The target was a DinB-like domain-containing protein from the Asgard group, with this sequence: MSDNLDILLATKSVRVWRDMEIKLLSKAGCDDLSYRPQTGMSSFGWVLAHQAAIYDFSVNMLIEQGPPMNPEIFKLYQPGTAGEWVGTPLSEIQEYYDATETNLLDWVKKAKPDDFERVIEEGTAPSFFVGMSCREVLTNAFTHLNYHTGHLTAIRKDFEKTKSG

The starting design was a 70-residue minibinder: MRRRRGSRRLFELAAALFLMIAYYYSIGDYERAEELYEEAFDVLSEYFGGDDEIAREYMNFMDPDPRYAQ

The predicted pose of the binder on its target:
């Protein structure tokens, strides 16, 4: 029971910051998800889709060892892609994010204590995930999404500078 | 053969460092973010048993931006 509270709070933390940046970018007047700072940061739309792809990857591919729930969007924004938004509408990105978030929470609701401590096996994942527990995989996912939410703020603030200058 | 890992506290420290890096990105202090990125690498190298190659693969997974991956 207590394990679910910390995961619920982590999930809400990611969503609140992410949703705030989407709202703030729109208020700043940017309708273009391809916006990308000259500093070489990823585009705003890529980051939004990539965050969903990381939830999909973490739960469906690493923990459950199955296919991503949305292979077409995952392929476009998975780890290793070039950080560029490639035209996926925001509504589809948000549906994907909502679905992968729900899928994560459903896994957590059904998981038994031992499921969190199961380790990722050799030959089923990138080498640095081998030996991580499912709990550590979830920690990585939340850290990864929050890391990228800081990039959303930086991208939005960069856009705001272009408006004033 | 299983890879040696440092304590869970090292992984948690790395996570905290990534959140601090995100903060400095958010306020435009890229120099400070780069310093913390290097510190996160050192912590992760220790977590991965001194294996710098694995730690760098993890860092590239987190942020493939070449300006920080060099």
């Amino acid at each position: 029971m207590s394990d679910n509270l910390d995961i619920l709070l982590a999930t809400k933390s990611v969503r609140v910051w992410r949703d705030m940046e989407i709202k703030l970018l729109s208020k700043a007047g940017c309708d273009d998800l391809s916006y990308r700072p000259q500093t070489g940061m990823s585009s705003f739309g890529w980051v939004l889709a990539h965050q969903a792809a990381i939830y999909d990857f973490s739960v469906n591919m690493l923990i459950e060892q199955g296919p991503p729930m949305n292979p077409e969007i995952f392929k476009l924004y998975q780890p290793g892609t070039a950080g560029e938004w490639v035209g996926t509408p925001l509504s589809e990105i948000q549906e994907y994010y909502d679905a992968t978030e729900t899928n994560l929470l459903d896994w957590v609701k059904k998981a038994k204590p031992d499921d969190f401590e199961r380790v990722i096996e050799e030959g089923t994942a990138p080498s640095f995930f081998v030996g991580m527990s499912c709990r550590e995989v979830l920690t990585n996912a939340f850290t990864h999404l929050n890391y990228h939410t800081g990039h959303l703020t930086a991208i939005r603030k960069d856009f705001e500078k272009t408006k004033s200058g | 053969m299983r890879r040696r890992r440092g304590s869970r506290r090292l992984f948690e420290l790395a996570a905290a460092l990534f959140l601090m890096i995100a903060y400095y990105y958010s306020i435009g202090d890229y120099e400070r973010a780069e310093e913390l990125y290097e510190e996160a690498f050192d912590v992760l190298s220790e977590y991965f048993g001194g294996d710098d190659e694995i730690a760098r693969e993890y860092m590239n997974f987190m942020d493939p931006d070449p300006r920080y991956a060099q």

All structures and outcomes here were computed rather than measured, so real binding may differ.

In the first mutant, binder methionine 62 to asparagine, predicted recognition of the target was poorer than in the starting design, our template until something bettered it. Met62, on helix 3, had rested against target Thr143 and His144. Asparagine kept His144 and hydrogen-bonded to target Asn140 but gave up Thr143, suggesting that the polar bond did not repay the lost packing.

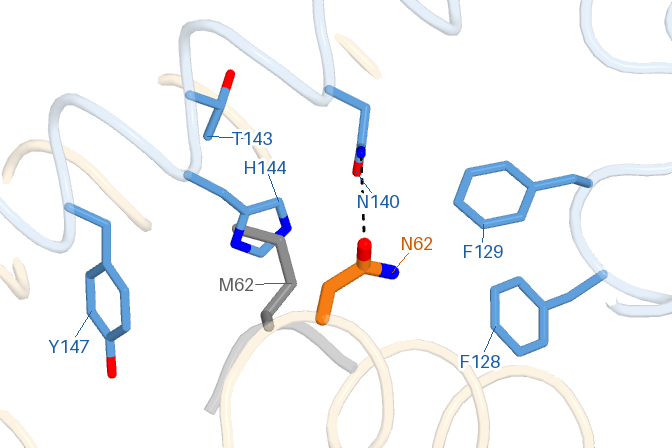
Binder methionine 62 to asparagine, old side chain gray and new orange, with target residues including Asn140, Thr143 and His144 in blue. Throughout, dashed lines are the polar contacts of just the one model drawn; the discussion ignores those that don't recur across predictions.

With isoleucine 54 to glutamate engineered into the binder, the target was expected to find it much the same partner. This helix 3 residue still leaned on target Phe128 and added a hydrogen bond to its backbone. The cost of taking a carboxylate out of water may have offset that bond.

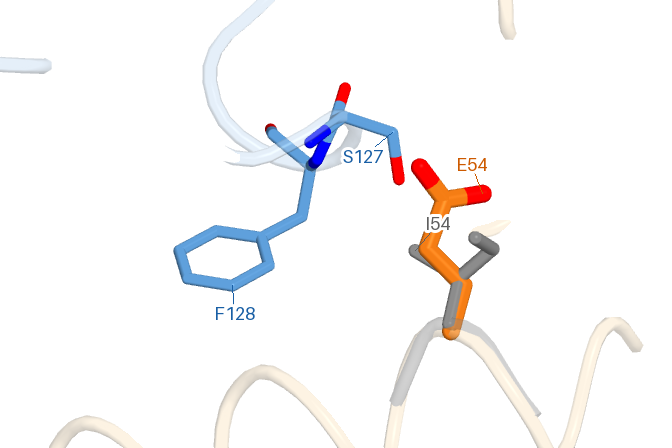
Binder isoleucine 54 to glutamate, beside target Ser127 and Phe128.

The binder was next altered by methionine 62 to threonine, and its modelled grip loosened. Packing against target Thr143 and His144 gave way to a backbone hydrogen bond with His144. Threonine was probably too short to cover the surface that methionine had reached.

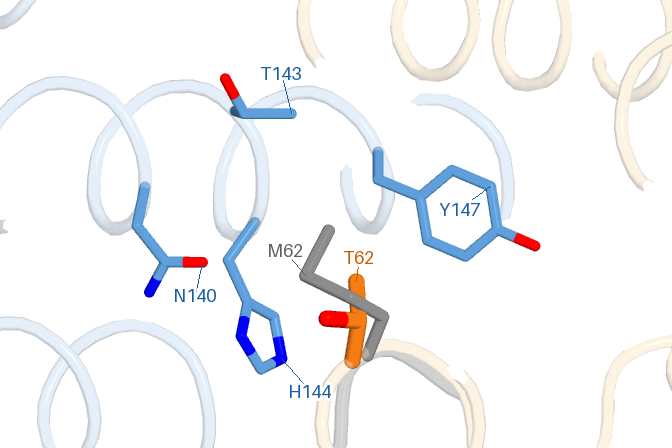
Binder methionine 62 to threonine, with target Asn140, Thr143, His144 and Tyr147.

In the mutant combining binder tyrosine 30 to phenylalanine with phenylalanine 61 to methionine, predicted recognition fell below the template's. Phe61, on helix 3, had nestled among target Phe57, Pro79, Phe128, Phe129 and His144, and methionine no longer reached Phe57. Position 30, on helix 2, only grazed the target either way. The aromatic pocket may have preferred a ring, but neither substitution was tested alone.

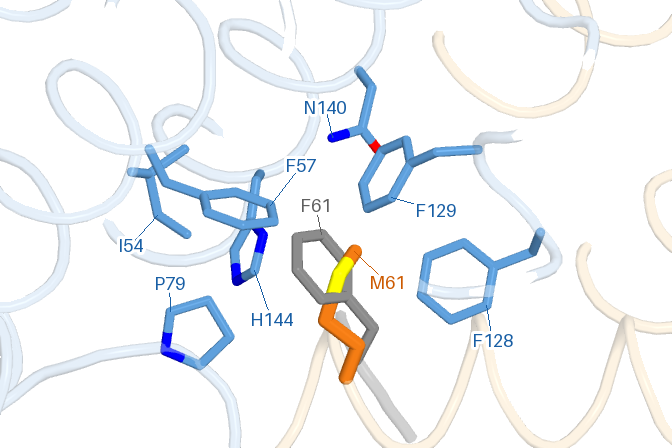
Binder phenylalanine 61 to methionine, among target Phe57, Pro79, Phe128, Phe129 and His144.

When alanine 15 to asparagine and phenylalanine 61 to tyrosine were built into the binder, the target was predicted to find it a far tighter partner. This mutant became the template. Asn15, on helix 1, lay against target Thr143 as alanine had, and Tyr61 kept a ring among the same pocket residues. Elsewhere, binder Leu19 reached target Thr143, binder Asp65 hydrogen-bonded to the backbone of target Ser42, and binder Arg8 lost both a salt bridge to target Glu117 and a repulsive approach to target Arg135. These shifts did not clearly explain so large a gain, and the credit belonged to the pair.

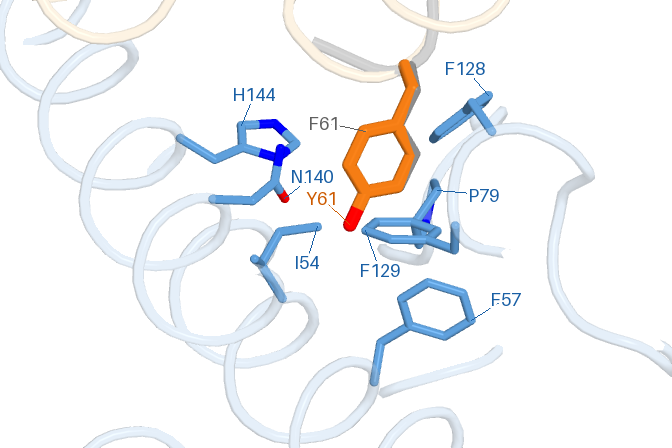
Binder phenylalanine 61 to tyrosine, among target Phe57, Pro79, Phe128, Phe129 and His144.

Changing binder serine 26 to leucine loosened the computed grip. On helix 1, both residues touched target Thr153 and made a backbone hydrogen bond to target Lys157. Binder Asp65 lost its bond to target Ser42, but the local contacts offered no explanation; perhaps leucine was too bulky here.

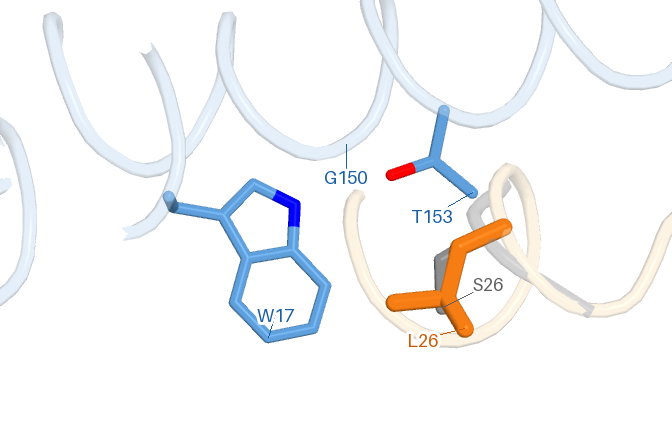
Binder serine 26 to leucine, near target Trp17, Gly150 and Thr153.

In the binder's tyrosine 68 to arginine mutant, predicted recognition roughly equalled the template's. Tyrosine, in the tail loop, had made no lasting contact, and arginine merely brushed target Thr39, Gly40 and Met41. The bond from binder Asp65 to target Ser42 vanished again, so it seemed to matter little.

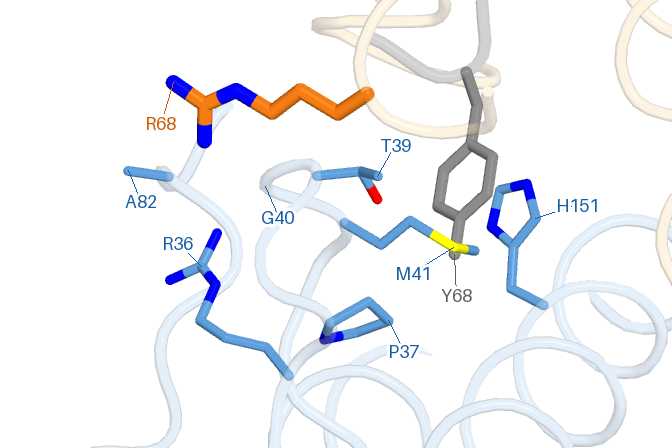
Binder tyrosine 68 to arginine, near target Arg36, Thr39, Gly40 and Met41.

With alanine 22 to aspartate and tyrosine 61 to glutamate in the binder, the target was expected to find it a far looser partner. Ala22, on helix 1, had sat against target Tyr147, while Tyr61 had occupied the aromatic pocket. The mutant could not be placed reliably, leaving its contacts unknown. Burying charges at these largely nonpolar sites was a plausible cause, though the blame could not be divided.

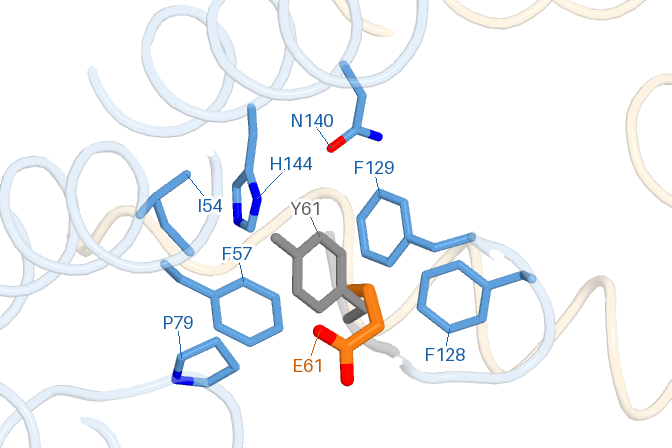
Binder tyrosine 61 to glutamate, with the mutant laid onto the earlier design's pose, among target Phe57, Phe128, Phe129 and His144.

The binder was then altered by alanine 22 to leucine and tyrosine 68 to histidine, and its predicted hold weakened. Leu22 reached beyond target Tyr147 to Gly150 and His151, while position 68 stayed unengaged. The whole binder shifted, taking its Phe11 off target Glu136 and Thr139 and its Phe18 off target Thr143. Leucine may have levered helix 1 away, although its effect was not isolated.

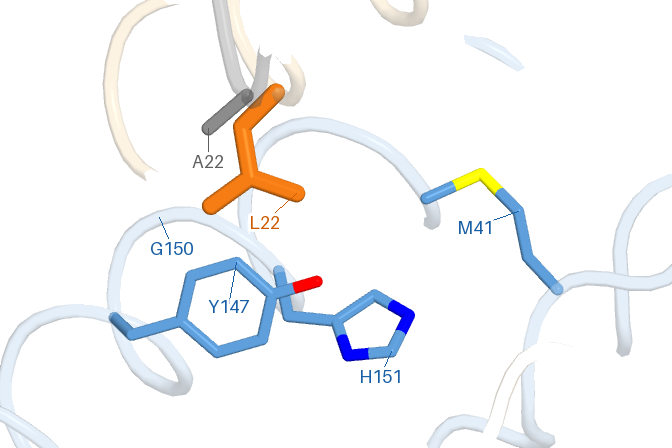
Binder alanine 22 to leucine, with the old binder laid onto the new pose, near target Tyr147, Gly150 and His151.

In the mutant taking binder methionine 62 to tryptophan, computed recognition was far poorer than in the template. The indole retained target Thr143 and His144 and added Tyr147, yet binder Phe18 lost touch with target Thr143. A large, rigid ring seemed to gain its contacts at a neighbour's expense.

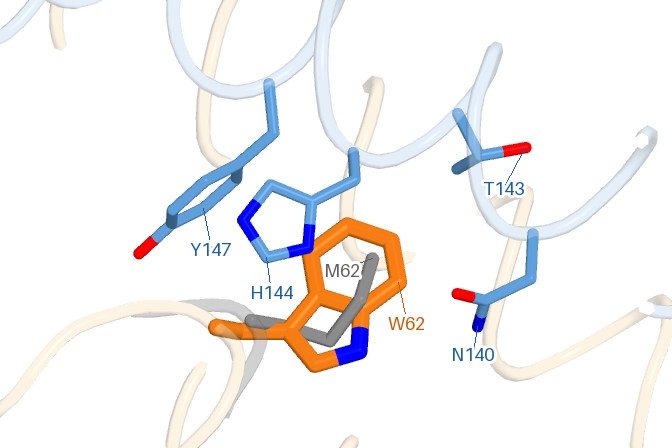
Binder methionine 62 to tryptophan, with target Asn140, Thr143, His144 and Tyr147.

Given tyrosine 25 to aspartate, the binder was predicted to be an essentially unchanged partner. Tyr25, on helix 1, had covered target Tyr147, Gly150 and His151. Aspartate touched only His151 but also hydrogen-bonded to it, which may have made up for the missing ring.

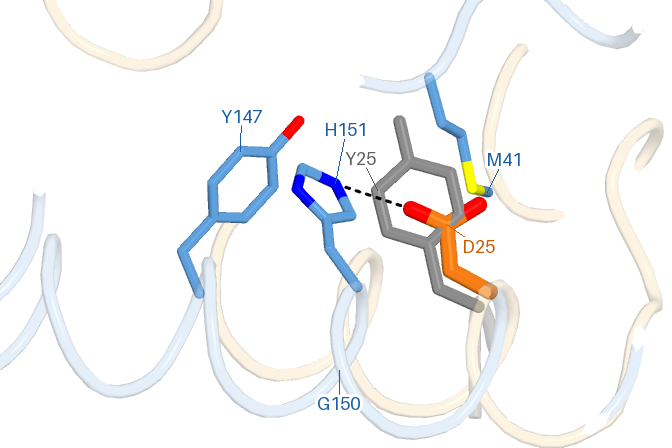
Binder tyrosine 25 to aspartate, near target Tyr147, Gly150 and His151.

Altering binder asparagine 15 to leucine kept the modelled grip about as it was. Leucine touched target Thr139 as well as Thr143, while binder Phe18 and Met62 both came off that Thr143. Packing appeared to be redistributed with no net benefit, and the amide of Asn15 looked dispensable.

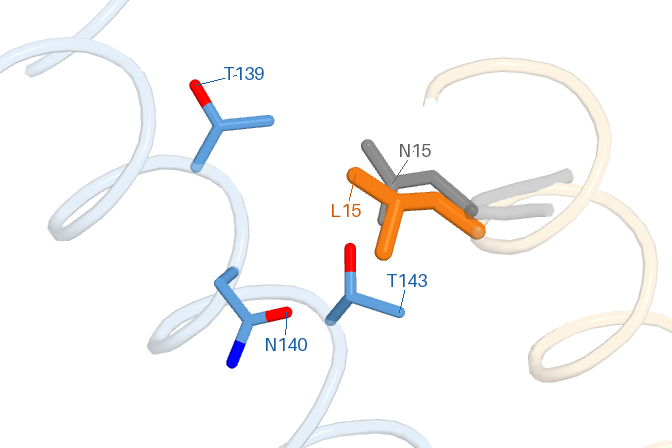
Binder asparagine 15 to leucine, beside target Thr139, Asn140 and Thr143.

In the binder's phenylalanine 18 to isoleucine mutant, predicted recognition dropped far below the template's. Both side chains met target Thr143 and Tyr147 from helix 1, but binder Asp63 lost its hydrogen bond to target Tyr147, and binder Glu57 left target Phe128. The flat ring may have supported the surrounding interface in a way that branched isoleucine could not.

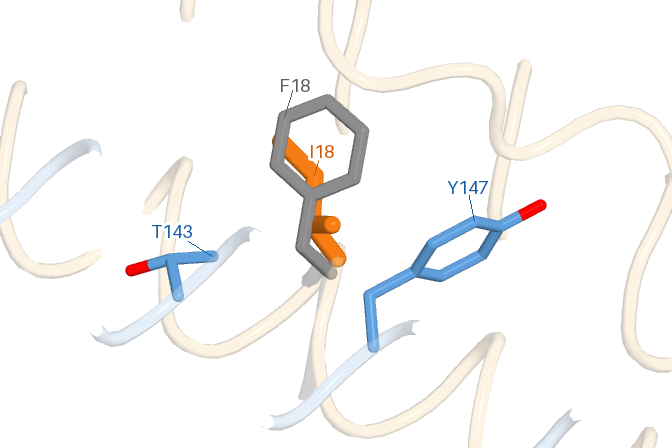
Binder phenylalanine 18 to isoleucine, with target Thr143 and Tyr147.

With methionine 62 to tyrosine introduced, the binder was expected to be a looser partner. Tyrosine kept target Thr143 and His144, reached Tyr147 and hydrogen-bonded to Asn140, so the contacts alone did not explain the decline. Since shorter polar residues and larger rings had both fared worse, the site seemed to suit methionine's slim, flexible, nonpolar chain.

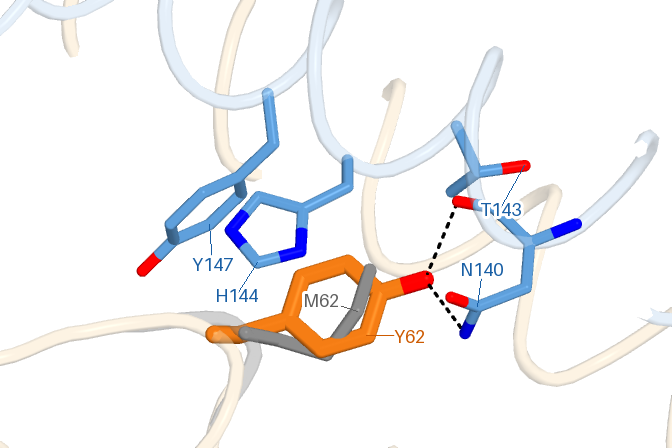
Binder methionine 62 to tyrosine, with target Asn140, Thr143, His144 and Tyr147.

The binder was altered by tyrosine 25 to isoleucine, and its predicted grip tightened, making this the new template. Isoleucine held target Tyr147 and His151 but left Gly150, which binder Ser26 picked up, while binder Tyr30 settled against target Met41. A compact hydrophobic residue may have let its neighbours approach while preserving the contact with target Tyr147 that aspartate had surrendered.

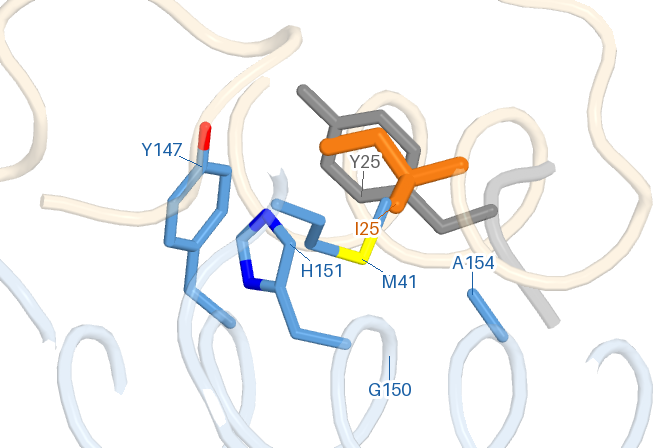
Binder tyrosine 25 to isoleucine, near target Met41, Tyr147, Gly150 and His151.

When binder methionine 62 to asparagine was tried on this template, computed recognition was far poorer. Asparagine again hydrogen-bonded to target Asn140, but now packed against neither Thr143 nor His144. That fuller loss of packing might explain the steeper penalty.

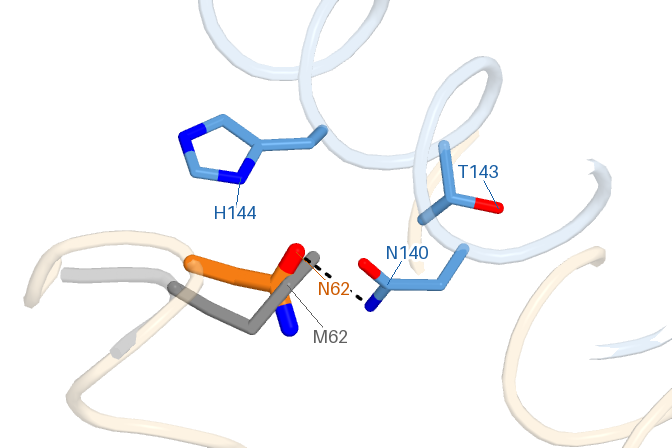
Binder methionine 62 to asparagine, with target Asn140, Thr143 and His144.

With tyrosine 30 to arginine engineered into the binder, the target was predicted to find it a looser partner. The ring had lain against target Met41, whereas arginine found no stable contact. A charged, mobile side chain was presumably a poor match for that nonpolar patch.

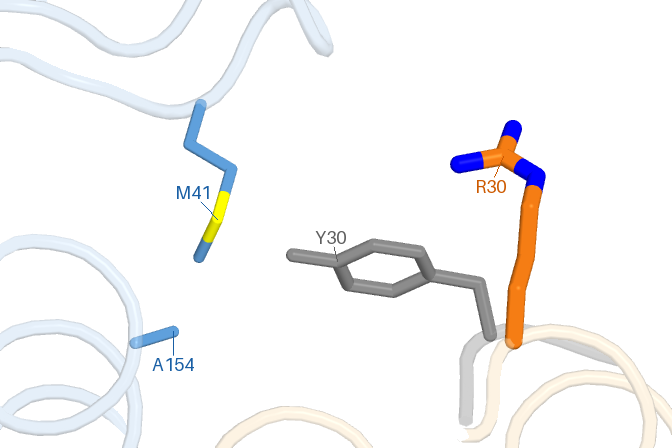
Binder tyrosine 30 to arginine, near target Met41 and Ala154.

Changing binder alanine 69 to leucine tightened the modelled grip, and the substitution was kept. In the tail loop, alanine had touched target His151 and made a backbone hydrogen bond to target Ser42, yet leucine had no persistent contact. Farther away, binder Phe11 gained target Met132, and binder Tyr61 gained target Ile54 and a backbone hydrogen bond to target His144, while some other packing was lost. Any benefit appeared indirect, and the contacts did not reveal its cause.

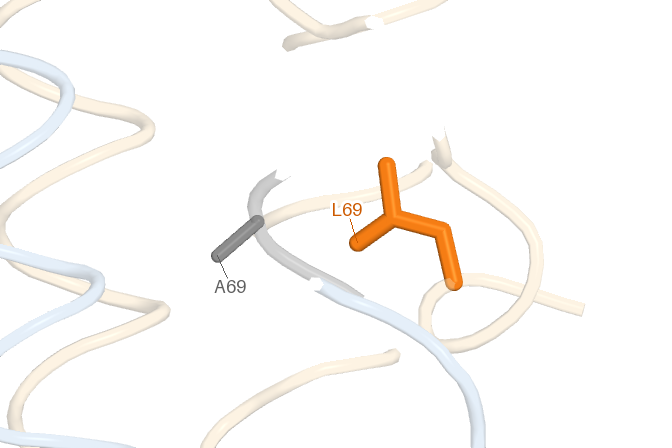
Binder alanine 69 to leucine, with the old binder laid onto the new pose and no target residue near enough to draw.

That mutant was the best overall, predicted to bind far better than the starting design. It carried alanine 15 to asparagine, tyrosine 25 to isoleucine, phenylalanine 61 to tyrosine and alanine 69 to leucine, and its interface was modelled with confidence.

Its sequence was: MRRRRGSRRLFELANALFLMIAYYISIGDYERAEELYEEAFDVLSEYFGGDDEIAREYMNYMDPDPRYLQ

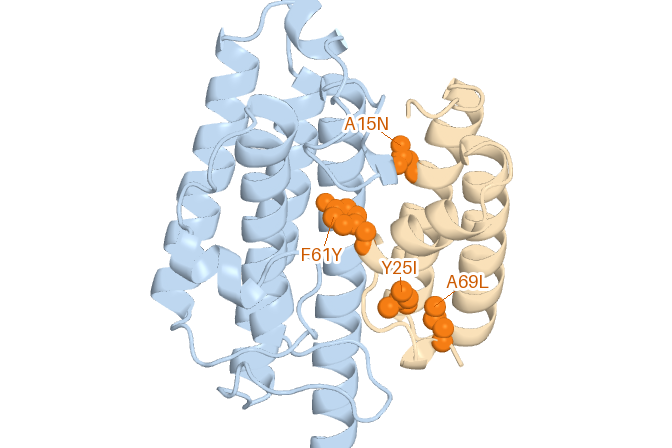
The whole final complex, with the target pale blue, the binder pale orange and side chains that differ from the start as orange spheres.

So what did this target want? The predictions favored a largely hydrophobic face built from binder helices 1 and 3. On helix 3, they favored an aromatic ring at position 61, in the pocket around target Phe57, Phe128 and Phe129, with tyrosine's advantage seen only alongside binder Asn15. Beside it, flexible Met62 suited target Thr143 and His144 better than any replacement tried. On helix 1, they favored the ring of Phe18 against target Thr143 and Tyr147, compact Ile25 against target Tyr147 and His151, and probably small residues at binder positions 22 and 26. Binder Tyr30 was worth keeping against target Met41, and binder Leu69 helped without a steady contact of its own, while positions 15, 54 and 68 each tolerated a quite different side chain.

The predictions argued against short polar residues or large rings at binder position 62, isoleucine at 18, leucine at 26, arginine at 30, and acids at 22 and 61 together. Above all, they argued against trading well-fitted packing for an extra hydrogen bond or a bigger side chain.